# Minibinder variants against a Photobacterium thiol peroxidase

The target is a thiol peroxidase from Photobacterium.

Target sequence: MNYISYKNASIAITGVPVNVGEQARQFSLTSVHFSPVTLEHFKGNKLIIYTFPSVDSILCANSIREFNLWAMRFKYITDITVLCVSIDTPFALIRFIESEGLDYIKFASCYHSPIFMHDYNTLISDSIFAGFSARAVICINEKSKIQHHELISHLFDEPDYSAAFKSLIK

Starting binder: GLYTKEELEVYYLIAKEAAKENVQKAVDLLEYLYRYLKEHGADPKNIEEALRYREMYAKLLREKELKNQ

All structures and binding outcomes described here are computed, not measured.

## Glu6→Asp + Glu7→Gln + Leu29→Lys

This variant is superior by the score and becomes the working design. In the binder's first helix, Asp6 keeps the contact with the target's Trp70 and adds Ser162. Gln7 still rests against target Trp70, Arg73 and Phe74. It gives up a salt bridge to Arg73 but removes a negative charge near target Glu66, possibly a worthwhile trade.

In the second helix, Lys29 hydrogen-bonds to the backbone of target Ile77, which leucine only grazed. Binder Tyr3 and Tyr32 also gain contacts, with Phe74 and Ile77 respectively. No single change can be credited.

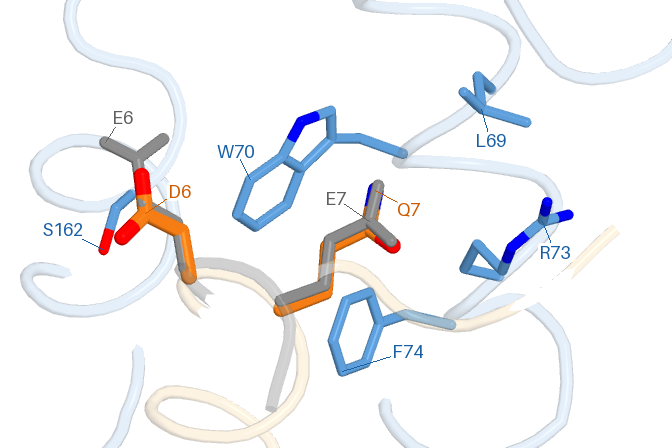
Glu6→Asp and Glu7→Gln near target Trp70, Arg73, Phe74 and Ser162, with old side chains gray, new ones orange and target residues blue. Here and below, any dashes link polar atoms that lie close in one sampled model; a bond that most other predictions lack is treated as absent in the text.

## Glu17→Asp

Shortening this first-helix residue is predicted to be neutral, so Glu17 stays. Aspartate keeps the contact with target Ile169 but no longer reaches Lys170, suggesting that the latter contributes little here.

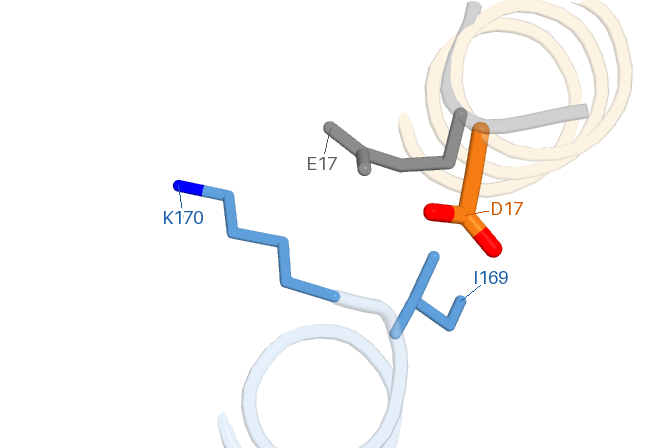
Glu17→Asp beside target Ile169 and Lys170.

## Gln7→Ala

Alanine here is computed to be highly unfavorable and is dropped. No reliable binding pose emerges. A methyl group probably cannot cover the surface that glutamine fills against the target's Trp70, Arg73 and Phe74.

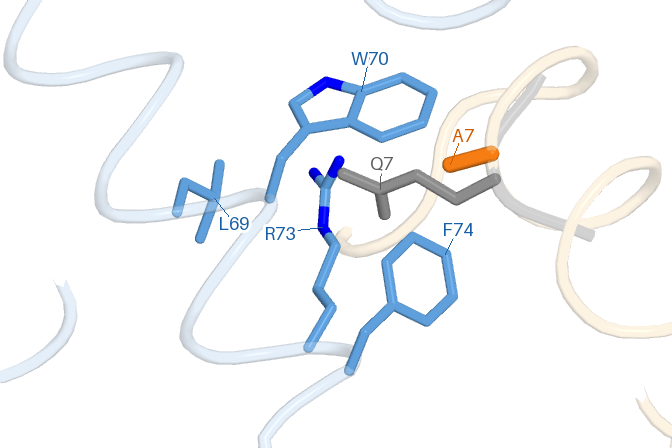
Gln7→Ala near target Trp70, Arg73 and Phe74.

## Leu2→Val

The score is essentially unchanged, and the working design keeps leucine. This residue in the binder's opening loop hydrogen-bonds to target Arg73 through its backbone, which valine does equally well.

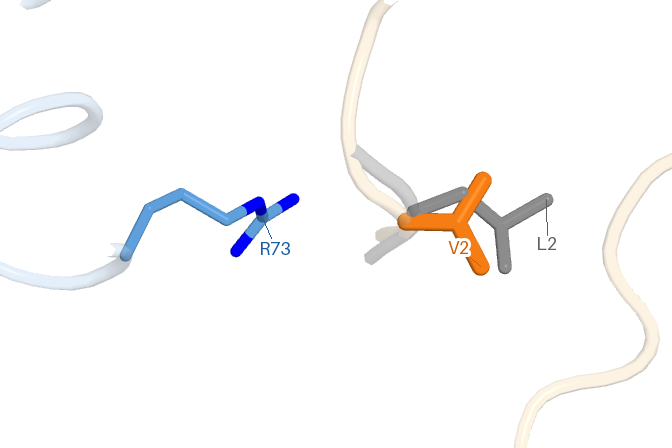
Leu2→Val beside target Arg73.

## Gln7→Phe

This variant is far inferior by the score and is set aside. Phenylalanine touches target Arg73 and Phe74 but loses Trp70. Binder Asp6 also leaves Trp70, while Tyr3 loses its hydrogen bond to Arg73 and its contact with Phe74. The rigid ring seems to unsettle its neighbors, so bulk alone cannot replace glutamine.

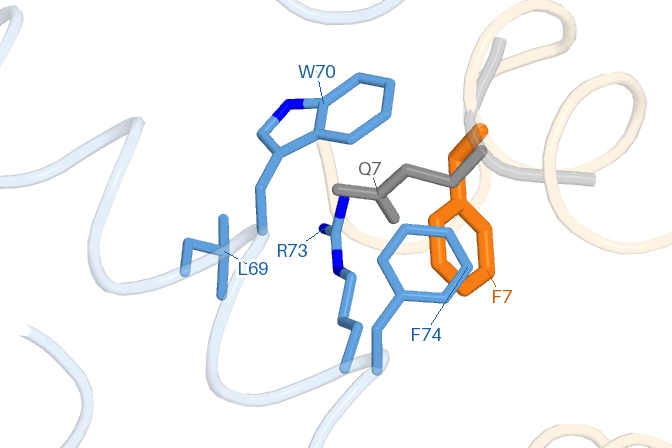
Gln7→Phe near target Trp70, Arg73 and Phe74.

## Leu2→Gln + Tyr11→Leu + Glu17→Ile

Together these changes are predicted to be strongly deleterious, and none is kept. The model cannot place the binder with confidence. Losing the Tyr11 ring, which lies in the first helix against target Phe74 and Ile77, is a plausible cause. However, the changes at position 2, by Arg73, and position 17, by Ile169 and Lys170, may share the blame.

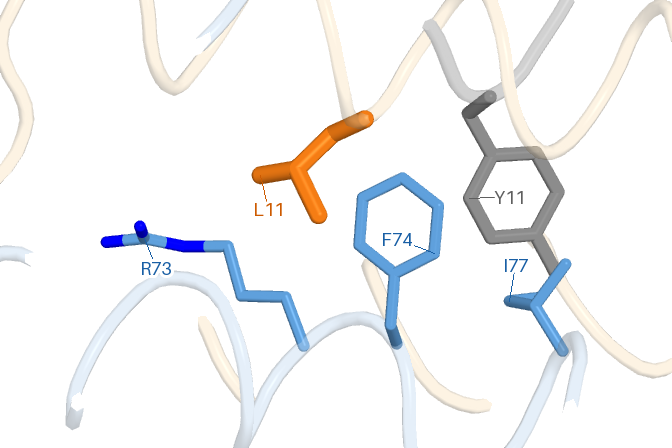
Tyr11→Leu near target Arg73, Phe74 and Ile77.

## Tyr3→Glu + Gln7→Met + Glu17→Gln

The combination is computed to be very unfavorable and is discarded, with no dependable pose. In the opening loop, Tyr3 had lain against target Arg73 and Phe74 and hydrogen-bonded to the Arg73 backbone. Glutamate removes that ring, methionine removes the neighboring Gln7 amide, and Gln17 removes a charge near target Lys170. Their effects cannot be separated.

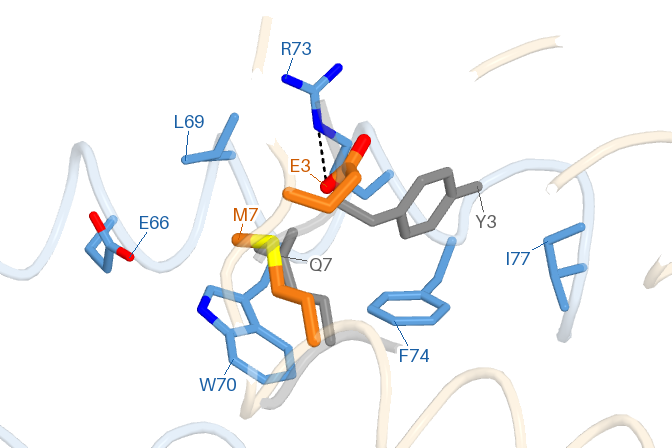
Tyr3→Glu and Gln7→Met near target Glu66, Trp70, Arg73 and Phe74.

## Ala18→Ile

This change is predicted to be beneficial and joins the working design. Alanine made no steady contact, whereas isoleucine reaches target Ile77, apparently extending the first helix's hydrophobic face.

Other contacts shift too. Binder Gln7 gains a hydrogen bond to Arg73, and Lys29 settles against target Tyr76, moving its hydrogen bond to that residue's backbone. Tyr3 loses its contact with Phe74, as does Tyr32 with Ile77.

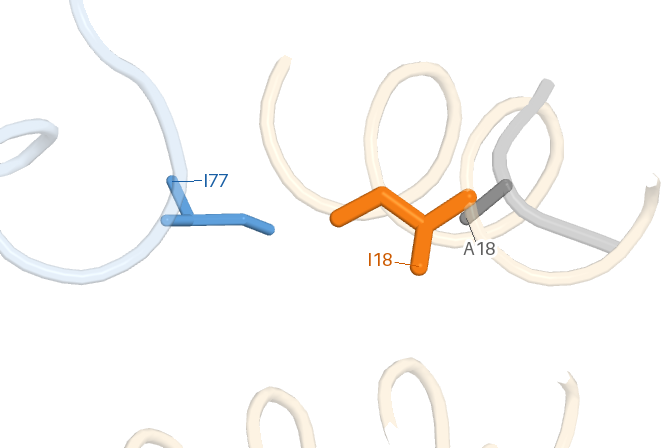
Ala18→Ile beside target Ile77.

## Leu2→Val + Ile14→Met + Asp28→Glu

The variant is superior by the score, and all three changes carry forward. In the first helix, Met14 keeps isoleucine's contacts with target Phe74, Ile77, Thr78 and Ile169, and its longer, flexible chain also reaches Phe165. Val2 preserves the backbone hydrogen bond to Arg73. In the second helix, Glu28 brushes target Tyr76, where aspartate had no steady contact. A better hydrophobic fit at position 14 is an attractive explanation, but that change is not tested alone.

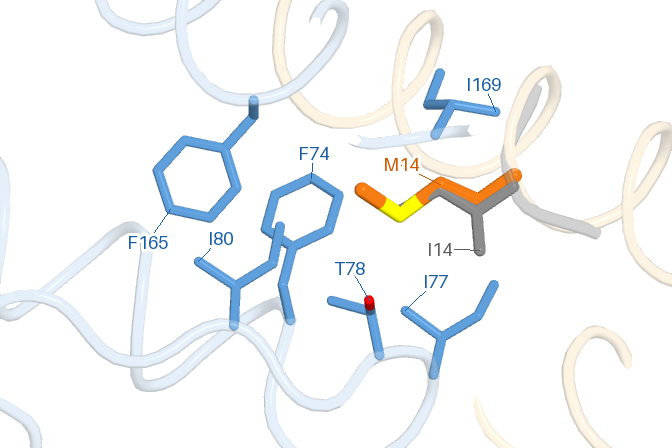
Ile14→Met among target Phe74, Ile77, Thr78, Ile80, Phe165 and Ile169.

## Tyr11→Trp

Tryptophan is computed to be strongly unfavorable, so tyrosine remains. No convincing pose is found. The larger ring may not fit against target Phe74 and Ile77. Together with the earlier leucine-containing variant, this suggests a site particular about shape.

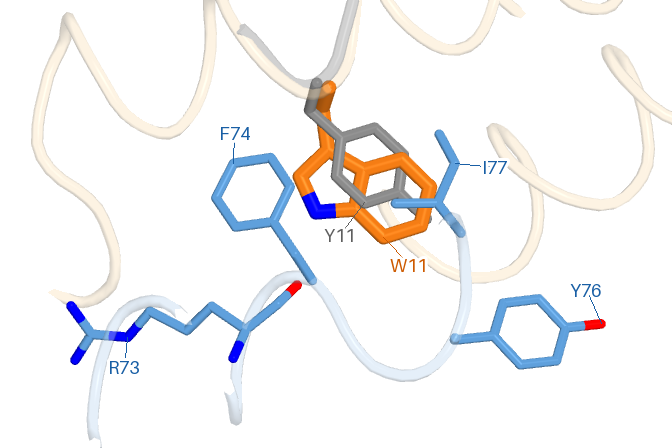
Tyr11→Trp, laid onto the earlier design's pose, near target Phe74, Tyr76 and Ile77.

## Tyr3→Phe + Glu17→Tyr + Ile18→Gln

By the score this variant is greatly inferior, and it is not adopted. Phe3 stays against target Arg73 but lacks the hydroxyl for a hydrogen bond. Tyr17 touches target Lys170 and bonds to its backbone, yet leaves Ile169. Polar Gln18 loses the Ile77 contact. The new hydrogen bond apparently cannot offset the lost hydrophobic packing.

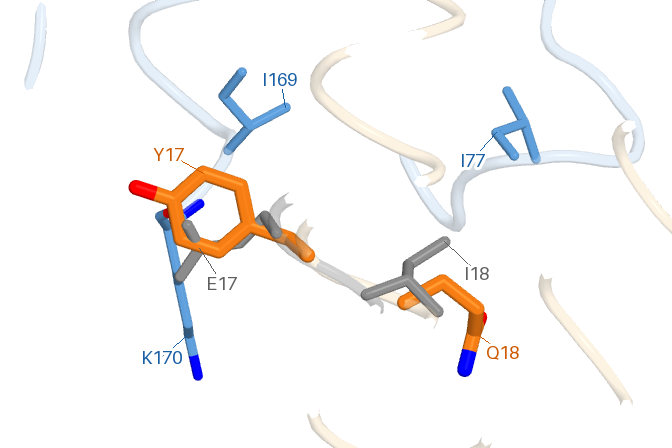
Glu17→Tyr and Ile18→Gln near target Ile77, Ile169 and Lys170.

## Leu13→Ile + Lys29→Asp + Tyr36→His

These changes are predicted to be severely deleterious and are rejected; the pose becomes uncertain. Lys29 had lain along target Tyr76 and Ile77, donating a hydrogen bond to the Tyr76 backbone. Aspartate is much shorter and cannot donate that bond, making it a likely contributor. Leu13, in the first helix against target Lys166 and Ile169, could also matter, while Tyr36 in the second only skimmed target Met72.

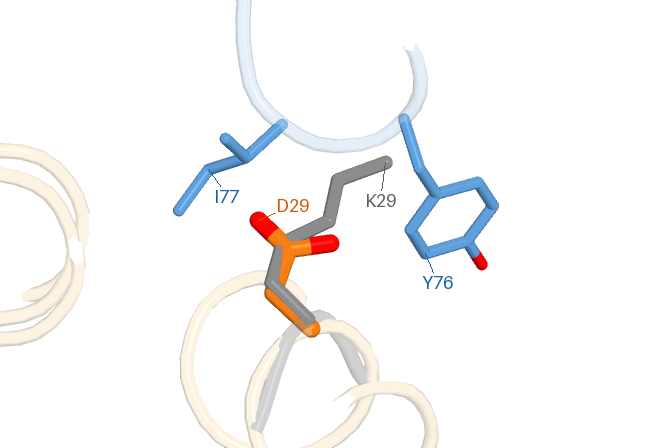
Lys29→Asp, laid onto the earlier design's pose, beside target Tyr76 and Ile77.

## Tyr3→Phe + Leu13→Ala + Glu17→Asp

The predicted effect is neutral, leaving the working design as it is. Phe3 loses the hydrogen bond to target Arg73 but lies against both Arg73 and Phe74. Ala13 loses Lys166 and scarcely reaches Ile169, while Asp17 keeps Ile169 without Lys170. The lost contacts may be dispensable, or the added Phe74 contact may compensate. This also points toward positions 17 and 18 as the trouble in the earlier Phe3 variant.

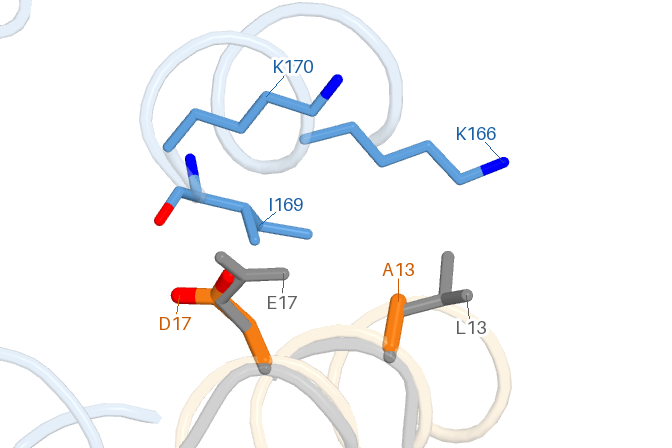
Leu13→Ala and Glu17→Asp near target Lys166, Ile169 and Lys170.

## Glu28→Gln

Swapping this acid for an amide is computed to be highly unfavorable, and Glu28 stays. Glutamine loses a faint contact with target Tyr76, and binder Glu17 slips off Lys170. These small differences do not explain so large a drop.

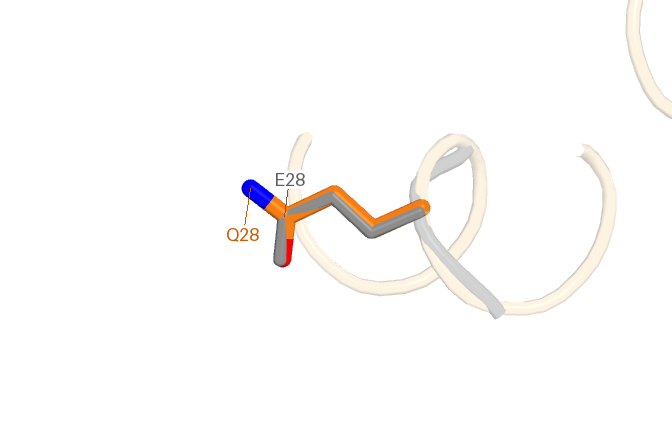
Glu28→Gln, with the old binder laid onto the new pose and no target residue close enough to draw.

## Tyr3→Ala + Val10→Ile + Lys29→Arg

This variant is much inferior by the score and is dropped. Ala3 loses the hydrogen bond and nearly all contact with target Arg73. In the first helix, Ile10 keeps valine's contacts with target Trp70, Phe74, Ser162 and Lys166 and adds Phe165. Arg29 reproduces lysine's interactions. Elsewhere, binder Leu13 and Glu17 lose Lys166 and Lys170 respectively. The missing ring at position 3 may be responsible, or the bulkier Ile10 may nudge the helix away.

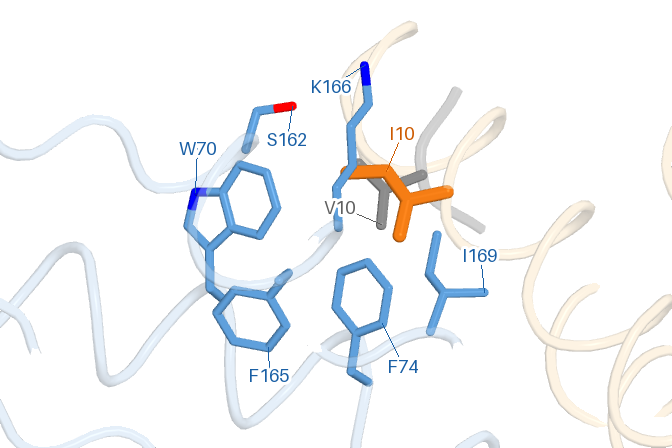
Val10→Ile among target Trp70, Phe74, Ser162, Phe165 and Lys166.

## Thr4→Ser + Leu13→Ala + Glu17→Ser

The set is predicted to be strongly deleterious and is not retained. The binder adopts a different pose, with Ala13 against target Phe156 and Ser17 just grazing it. In the opening loop, Ser4 loses threonine's marginal contact with Arg73. Since Ala13 was tolerated alongside Asp17, shrinking both positions this far may release the helix from target Ile169.

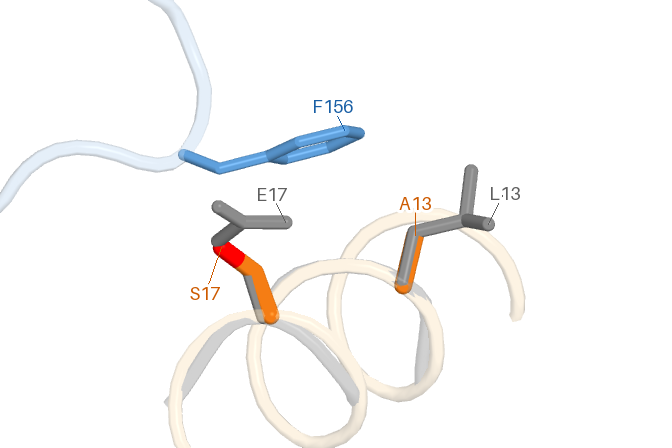
Leu13→Ala and Glu17→Ser near target Phe156, with the old binder laid onto the new pose.

## Met14→Gln + Ala15→Met + Glu28→Pro

Computed to be very unfavorable, this variant has no trustworthy pose and is discarded. Gln14 brings a polar amide to the largely hydrophobic patch around target Phe74, Phe165 and Ile169. Met15 adds bulk where alanine only brushed Ile77, and Pro28 may distort the second helix. Any of these could contribute.

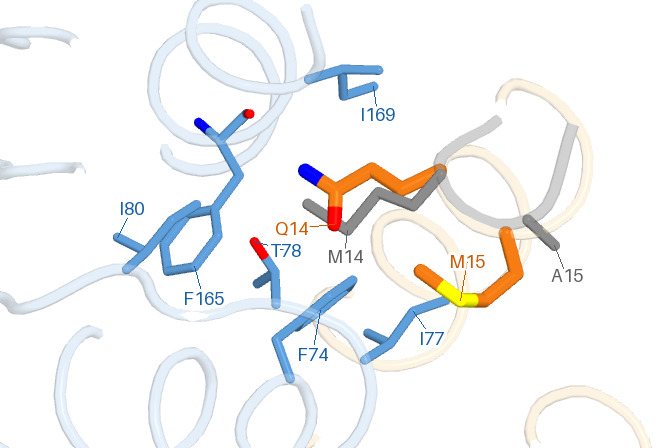
Met14→Gln and Ala15→Met, laid onto the earlier design's pose, near target Phe74, Ile77, Phe165 and Ile169.

## Asp6→Glu + Glu17→Asp + Tyr32→Pro

The variant is far inferior by the score, lacks a reliable pose and is not kept. Glu6 contacted target Trp70 in the starting binder, and Asp17 was neutral earlier, so suspicion falls on Pro32. It removes a ring resting on target Tyr76 and probably disrupts the second helix.

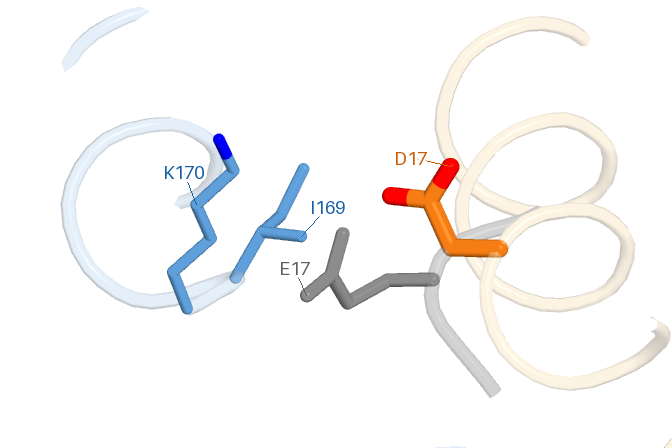
Glu17→Asp, laid onto the earlier design's pose, beside target Ile169 and Lys170.

## The overall best design

The best design carries Leu2→Val + Glu6→Asp + Glu7→Gln + Ile14→Met + Ala18→Ile + Asp28→Glu + Leu29→Lys. It is far superior to the start by the score, and its interface is predicted with confidence.

Final binder: GVYTKDQLEVYYLMAKEIAKENVQKAVEKLEYLYRYLKEHGADPKNIEEALRYREMYAKLLREKELKNQ

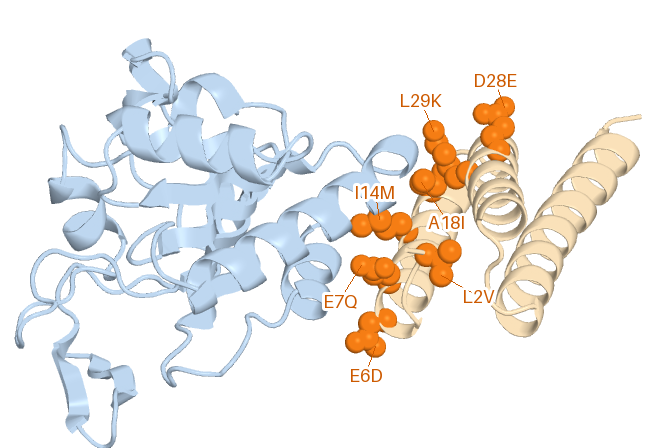
The final complex, with the target pale blue, the binder pale orange and side chains that differ from the start as orange spheres.

## What this target wants

The predictions favor a helix laying hydrophobic side chains across the target's Trp70, Phe74, Ile77, Phe165 and Ile169. In this binder, that means valine at 10, tyrosine at 11, methionine at 14 and isoleucine at 18. Around target Arg73, they favor glutamine at binder position 7, an aromatic ring at 3 and a backbone hydrogen bond from 2, where leucine and valine both serve.

Near target Tyr76, the favored arrangement is a long hydrogen-bond donor such as lysine at binder position 29, tyrosine at 32 and, for unclear reasons, glutamate at 28. Positions 13 and 17 appear more forgiving, provided contact with Ile169 survives.

The clearest changes to avoid are alanine or phenylalanine at 7, tryptophan at 11 and glutamine at 28, each predicted to be strongly deleterious alone. Combined changes also argue, less directly, against polar residues at 14 or 18, aspartate at 29 and proline in the second helix.